Replacements in a nanobody against a bacterial sigma factor domain protein

The target is a bacterial RNA polymerase sigma factor 70 region 4 type 2 domain-containing protein.

Target sequence: MTDWQGIVGRHSGLVWRTAYRLLGNEADAADCFQEAFVAALELSRRQRVRNWPGLLQQLSTRKALDALRDRSRRARRSGQPADWMAVPSRNPQPGQEAEAAELAAGLRQGLADLPHEQAEVFCLRYLNDLRYREIARLLGLKTSGVGVLLHRARQQLRQRLSSEKVRSDVEVSP

Starting nanobody, numbered sequentially along the chain: DVQLQASGGGSVQAGGSLRLSCVASQNLSNFIFIGWYRQVPGSQRERVALIFGSKTVYAGSVEGRFTISRDNAKNSIYLQMNNLKPEDSAVYYCRAQSYRSYWGQGTQVTVSS

Folding the sequences together gives this model.
């Protein structure tokens, strides 16, 4: 029997930080967190999970990117900032808001506009600090493929941030 | 095969307090997410409070006024609701979830101005 409470206890901080860093508000991060754990547990019923932290980082990243894309689609349809009112501006969670504050709105939009694999590899490498081999194993890619995707992601994000006149404060370089 | 029995709803004046209870037919440690949701007729069910691991999360509209807790020995989930407002009026549902989700039957909270 899989130790669900133990897995949640050991990895909840990691999954929460992954979701919150990308999504920047507590409501969206909680949805992403819940979806990522449910997906991981469903998978564990069908096959043995050998790398819980890696799987949870992958799933939370994927769910968070899906949420960013959904946010972007809604904003384009409405012509208004769709969900900005849902984010509390006056009572941030300590530590979590500091990490989210390092991820500018322009970078979030850039991630939402990237091809799925590029965005996922970028987040796993630079936001979750996974090594190339671990990313390759989690995504079913060759290590050289991870490198190519990272190069493309960095190039696209750098170009987008330069055209928006957002300077080097965002760490998307080399 | 998991049953959740919610209770503690009722009518109260604005500014008042209520405590909701929810008793599970299984050990609460079998679930990853334990929470309270509410629904006003014509709207979708919304998350009010959630426990997972050592974290709790509240809807912005209730933060500082509501407190979720659990008592594993009694297989019970609680929602302490303070400084109630008319907009808190709703049917409140407890939820326990792993890869399946189980819901209580709901308990009505009515806050008059």
């Amino acid at each position: 029997m899989t130790d669900w409470q133990g897995i949640v206890g050991r990895h909840s901080g990691l999954v929460w930080r992954t979701a919150y860093r990308l999504l920047g508000n507590e409501a969206d991060a909680a949805d992403c967190f819940q979806e990522a754990f449910v997906a991981a547990l469903e998978l564990s019923r069908r096959q043995r999970v050998r790398n819980w932290p890696g799987l949870l980082q992958q799933l939370s990243t994927r769910k968070a990117l899906d949420a960013l894309r959904d946010r972007s689609r809604r904003a384009r349809r409405s012509g208004q900032p769709a969900d900005w009112m849902a984010v509390p501006s006056r009572n941030p969670q300590p530590g979590q808001e500091a990490e989210a504050a390092e991820l500018a709105a322009g970078l979030r939009q850039g991630l939402a506009d990237l091809p799925h694999e590029q965005a996922e590899v970028f987040c796993l490498r630079y936001l979750n600090d996974l090594r190339y081999r671990e990313i390759a194993r989690l995504l079913g890619l060759k290590t050289s493929g991870v490198g190519v995707l990272l190069h493309r992601a960095r190039q696209q994000l750098r170009q987008r941030l330069s055209s928006e006149k957002v300077r080097s404060d965002v760490e998307v370089s080399p | 095969d998991v049953q959740l029995q919610a209770s503690g709803g009722g009518s109260v004046q604005a500014g008042g307090s209520l405590r909701l209870s929810c008793v599970a037919s299984q050990n609460l440690s079998n679930f990853i997410f334990i929470g309270w949701y509410r629904q006003v007729p014509g709207s979708q069910r919304e998350r009010v409070a959630l426990i997972f691991g050592s974290k709790t999360v509240y809807a912005g509209s209730v933060e500082g006024r509501f407190t979720i807790s659990r008592d594993n020995a009694k297989n019970s989930i609680y929602l302490q609701m303070n400084n109630l407002k008319p907009e808190d009026s709703a049917v409140y549902y407890c939820r326990a979830q792993s890869y399946r989700s189980y819901w209580g039957q709901g308990t009505q909270v009515t806050v008059s101005s």

All structures and binding outcomes here are computed, not measured.

1. In the binder's CDR1, Phe31 makes a backbone hydrogen bond to target Gln5, and Phe33 packs against target Phe33, Gln34, Phe37 and Val38. In CDR2, Phe52 meets target Phe33. Does Phe31→Leu + Phe33→Gln + Phe52→Met make a better or a worse binder? Prediction: a far better one, which becomes the incumbent, the design to beat. The pose shifts. Leu31 only grazes the target, Gln33 hydrogen-bonds to the backbone of target Ala30, and Met52 lies against target Trp16, Ala30 and Phe33. Flexible side chains may fit here more easily than rings, but no single replacement can take the credit.

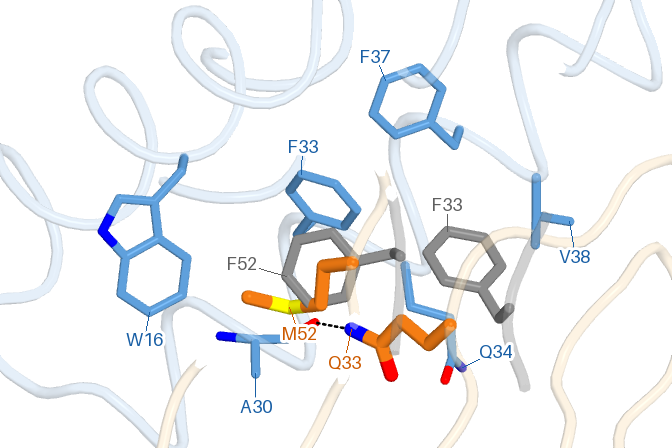
Phe33→Gln and Phe52→Met near target Trp16, Ala30, Phe33 and Gln34, with old side chains gray, new ones orange and target residues blue. Each close-up shows one of several predicted models, with close polar atoms joined by dashes; a bond that most other predictions lack is treated as absent in the text.

2. Ile32 in CDR1 packs against target Trp4, Phe33, Phe37 and Val38. Would we expect Ile32→Thr to bind less well than the incumbent? Prediction: yes, far less well. Threonine keeps Trp4 and hydrogen-bonds to target Gln34, but loses the rest of that packing, while binder Arg95 and Gln97 lose their bonds to Gln34. A smaller, polar side chain probably fills this hydrophobic patch poorly.

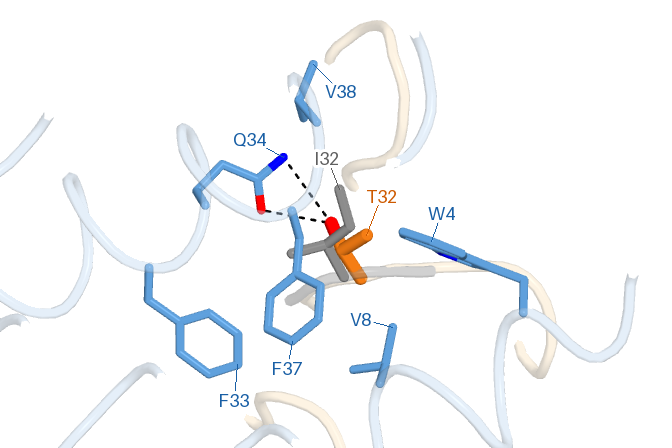
Ile32→Thr near target Trp4, Phe33, Phe37 and Val38.

3. Binder Leu31 brushes target Trp4 and Val8, Met52 rests on target Trp16, Ala30 and Phe33, and Lys55 in CDR2 also lies on Trp16. Is Leu31→Phe + Met52→Leu + Lys55→Asn better, worse or the same? Prediction: far worse, with no dependable pose. Shortening both side chains on Trp16 may matter, as may the restored ring at 31, but their effects cannot be separated.

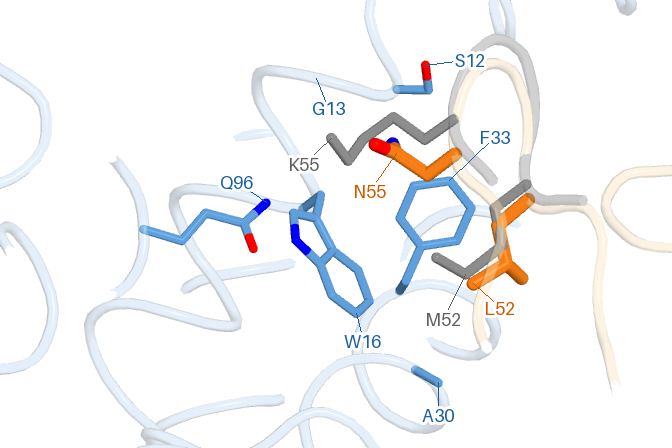
Met52→Leu and Lys55→Asn near target Trp16, Ala30 and Phe33.

4. Besides Leu31 near target Trp4 and Lys55 on target Trp16, consider Leu50 in CDR2, which skims target Ala30. Does Leu31→Pro + Leu50→Val + Lys55→Gln improve the binder or impair it? Prediction: it impairs it greatly, leaving the binding mode uncertain. Proline restricts the backbone and might distort CDR1, though either other replacement could be responsible.

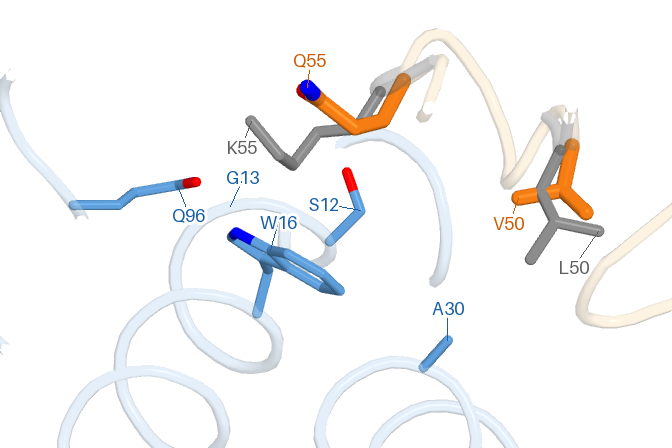
Lys55→Gln and Leu50→Val, laid onto the earlier design's pose, near target Gly13, Trp16 and Ala30.

5. Ser98 in CDR3 makes only glancing contact with target Val38. Should we anticipate weaker binding from Ser98→Thr? Prediction: no, better binding, and this mutant becomes the incumbent. Threonine touches Val38 just as lightly. Elsewhere, binder Leu31 gains a backbone hydrogen bond to target Trp4, while binder Asn30 stops packing on it. The branched side chain may steady its loop, but its own contacts do not explain the gain.

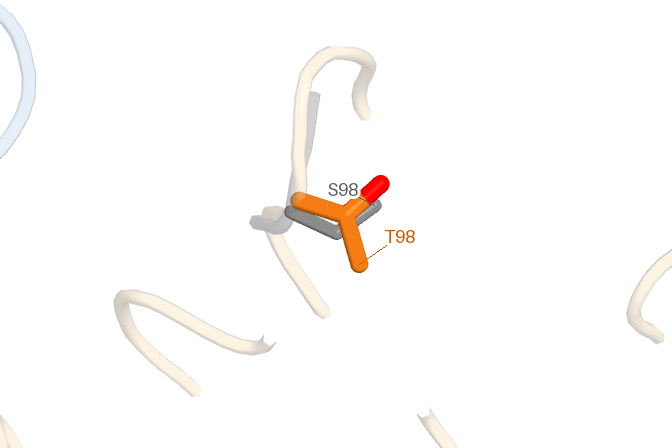
Ser98→Thr, with no target residue close enough to be drawn.

6. Asn30 in CDR1 bonds through its backbone to target Trp4 and packs against target Leu41. Is Asn30→Leu better than the incumbent, worse or the same? Prediction: better, and it is carried forward. Leucine keeps both contacts and adds packing on Trp4. Binder Gln33 and the backbone of Thr98 gain hydrogen bonds to target Gln34, while binder Arg95 loses its own. A hydrocarbon side chain probably suits these nonpolar neighbours better than an amide does.

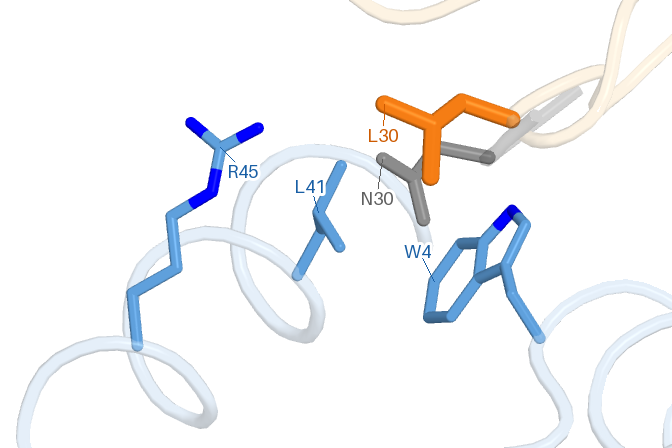
Asn30→Leu near target Trp4, Leu41 and Arg45.

7. Binder Ile32 sits against target Trp4, Phe33, Gln34, Phe37 and Val38. Ser29 in CDR1 grazes target Trp4 and Gln5, and Gly53 in CDR2 grazes target Val8, Gly9 and Ser12. Does Ser29→Gly + Ile32→Lys + Gly53→Ser give a better or a worse binder? Prediction: a much worse one, with no reliable placement on the target. Putting a charge into the hydrophobic patch is a plausible cause, consistent with mutant 2, but this mutant does not isolate it.

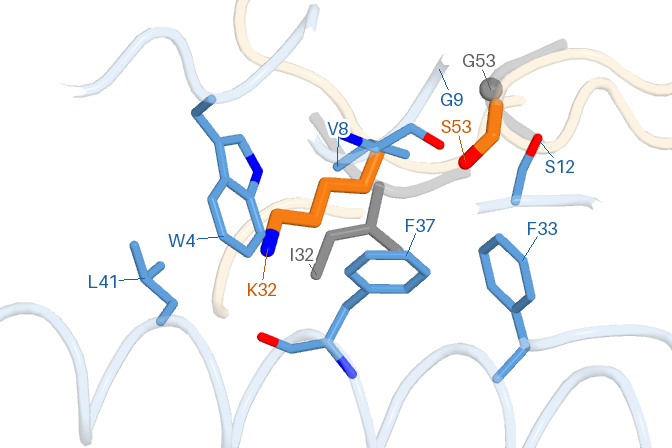
Ile32→Lys and Gly53→Ser, laid onto the earlier design's pose, near target Trp4, Val8, Gly9, Phe33 and Phe37.

8. Ala59 in CDR2 has no lasting contact with the target. Would we expect Ala59→Gly to bind less well? Prediction: no, comparably, so the incumbent stays. Glycine makes no steady contact either, and the lost methyl group seems to contribute little.

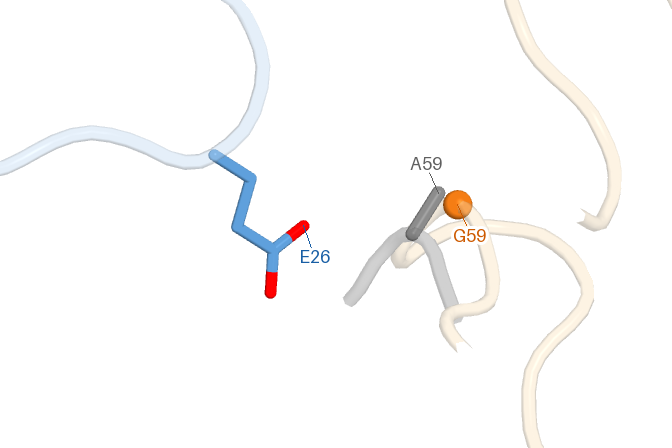
Ala59→Gly, shown with target Glu26.

9. Binder Leu31 now holds target Trp4 through a backbone hydrogen bond. Is Leu31→Tyr better, worse or the same? Prediction: far worse. Tyrosine has no stable contact, and binder Leu30 loses both its hydrogen bond to Trp4 and its packing there. New contacts from binder Ser29 to target Gln5 and binder Tyr99 to target Glu42 do not compensate. A bulky ring may unsettle this stretch of CDR1, which would also fit the designs carrying Phe31.

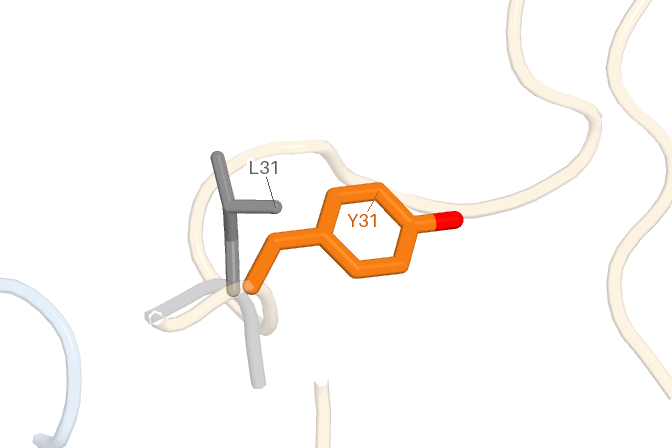
Leu31→Tyr, with no target residue near enough to be drawn.

10. Binder Leu30 packs on target Trp4 and Leu41, Lys55 lies along target Gly13 and Trp16, and Ala59 has no regular partner. Does Leu30→Met + Lys55→Gly + Ala59→Val help or hurt? Prediction: it hurts greatly. Methionine preserves leucine's contacts, while neither Gly55 nor Val59 engages the target, and binder Ile32 and Thr98 lose contact with target Gln34. Removing lysine's long chain from the Trp16 ring is a likely contributor, although Lys55 is never replaced alone.

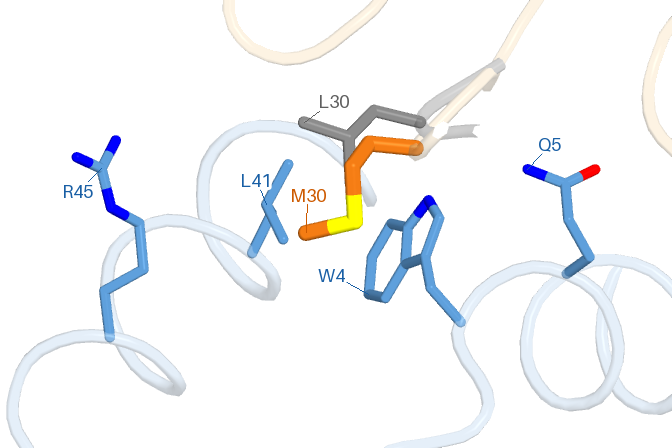
Leu30→Met near target Trp4, Gln5 and Leu41.

11. Binder Gln33 hydrogen-bonds to target Gln34 and the backbone of target Ala30. In CDR2, Thr56 has no steady partner and Tyr58 brushes target Glu26. Should we anticipate weaker binding from Gln33→Tyr + Thr56→Ser + Tyr58→Ser? Prediction: yes, far weaker, and no convincing pose emerges. A ring at 33 probably cannot reproduce the amide's hydrogen bonds, but the CDR2 replacements may share the blame.

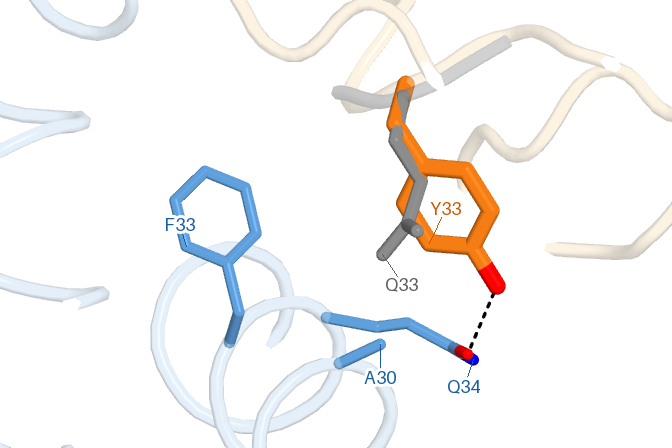
Gln33→Tyr near target Ala30, Phe33 and Gln34.

12. Ser54 in CDR2 packs on target Gly9 and hydrogen-bonds to its backbone, and bonds to target Ser12 through both side chain and backbone. Is Ser54→Met better, worse or the same? Prediction: about the same, and the incumbent stays. Methionine gives up the hydroxyl's bonds but keeps the Gly9 packing and the backbone bond to Ser12, which may be what matters here.

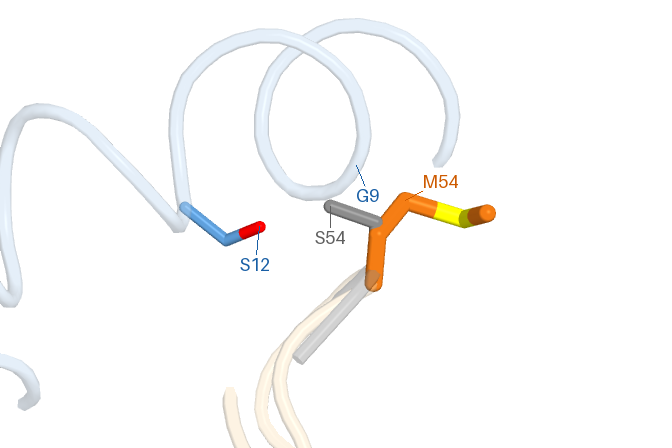
Ser54→Met near target Gly9 and Ser12.

13. Tyr99 in CDR3 only skims target Val38. Does Tyr99→Arg make a better or a worse binder? Prediction: neither; it is comparable and is not kept. Arginine packs against target Leu41 and Arg45 but brings its positive charge close to that of Arg45, so packing and repulsion may cancel.

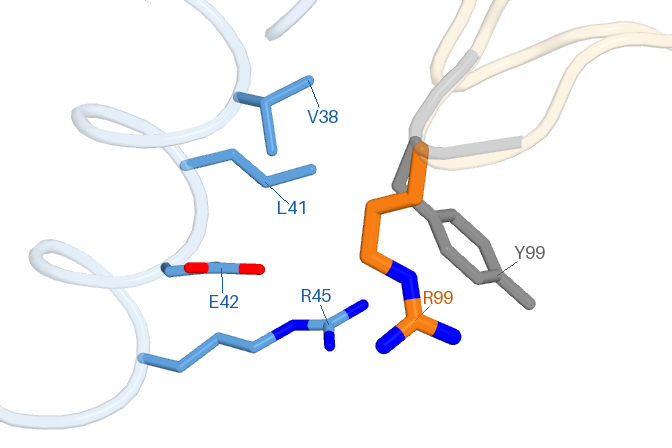
Tyr99→Arg near target Val38, Leu41, Glu42 and Arg45.

14. Binder Ser29 lightly touches target Trp4 and Gln5. Would we expect Ser29→Thr to bind less well? Prediction: no, comparably, leaving the incumbent in place. A hydrogen bond to Gln5 appears, but it comes from the binder's backbone, and the extra methyl group apparently adds little.

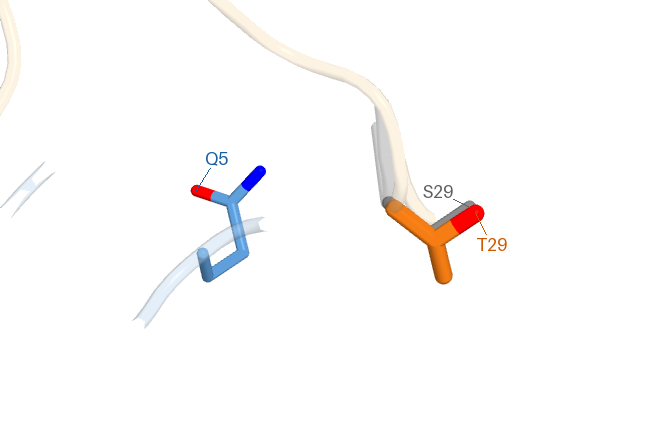
Ser29→Thr beside target Gln5.

15. With Ser29 still grazing target Trp4 and Gln5, is Ser29→Asp better, worse or the same? Prediction: about the same, so serine stays. Aspartate makes the same backbone bond as threonine, suggesting that this position tolerates small polar side chains, even charged ones.

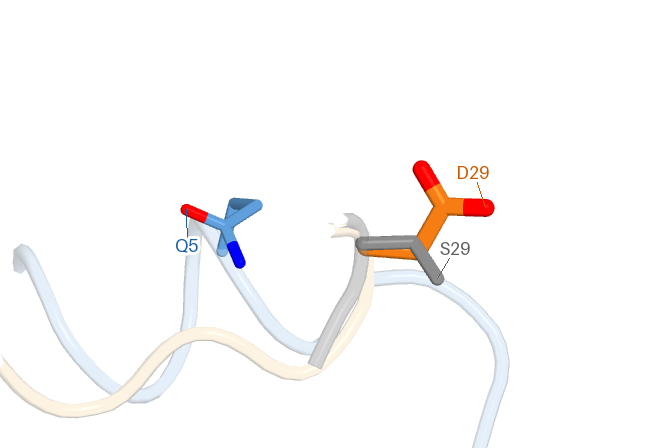
Ser29→Asp beside target Gln5.

The best design overall is mutant 6, carrying Asn30→Leu + Phe31→Leu + Phe33→Gln + Phe52→Met + Ser98→Thr. It is predicted to bind far better than the starting nanobody, with a confidently modelled interface.

Final sequence: DVQLQASGGGSVQAGGSLRLSCVASQNLSLLIQIGWYRQVPGSQRERVALIMGSKTVYAGSVEGRFTISRDNAKNSIYLQMNNLKPEDSAVYYCRAQTYRSYWGQGTQVTVSS

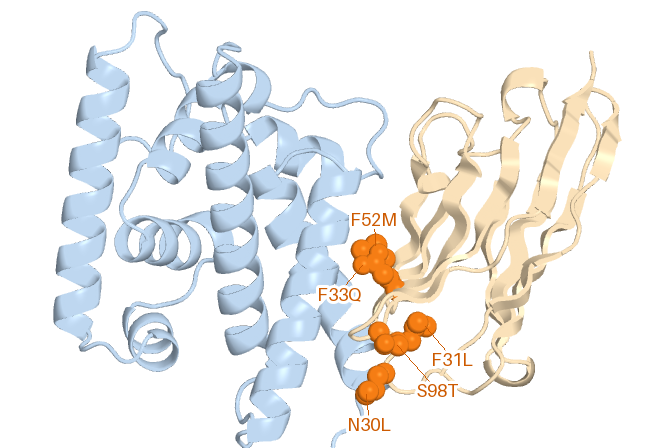
The whole final complex, with the target pale blue, the binder pale orange and side chains that differ from the start as orange spheres.

What does this target want from a binder? The predictions favor hydrophobic CDR1 side chains against its helices: Ile32 on target Trp4, Phe33, Phe37 and Val38, and Leu30 on target Trp4 and Leu41. Leucine at 31 accompanies backbone hydrogen bonds from that loop to Trp4. Binder Gln33 supplies an amide for target Gln34 and the Ala30 backbone, and threonine is favored over serine at 98. In CDR2, Met52, Lys55 and Val57 cover target Trp16, though the case for Gln33, Met52 and Lys55 rests on combined replacements.

The predictions argue against a polar side chain at binder position 32 and an aromatic ring at 31 and, less certainly, against a ring at 33 or a shorter side chain at 55. Positions 29, 54, 59 and 99 tolerate the single replacements tried, with no predicted gain.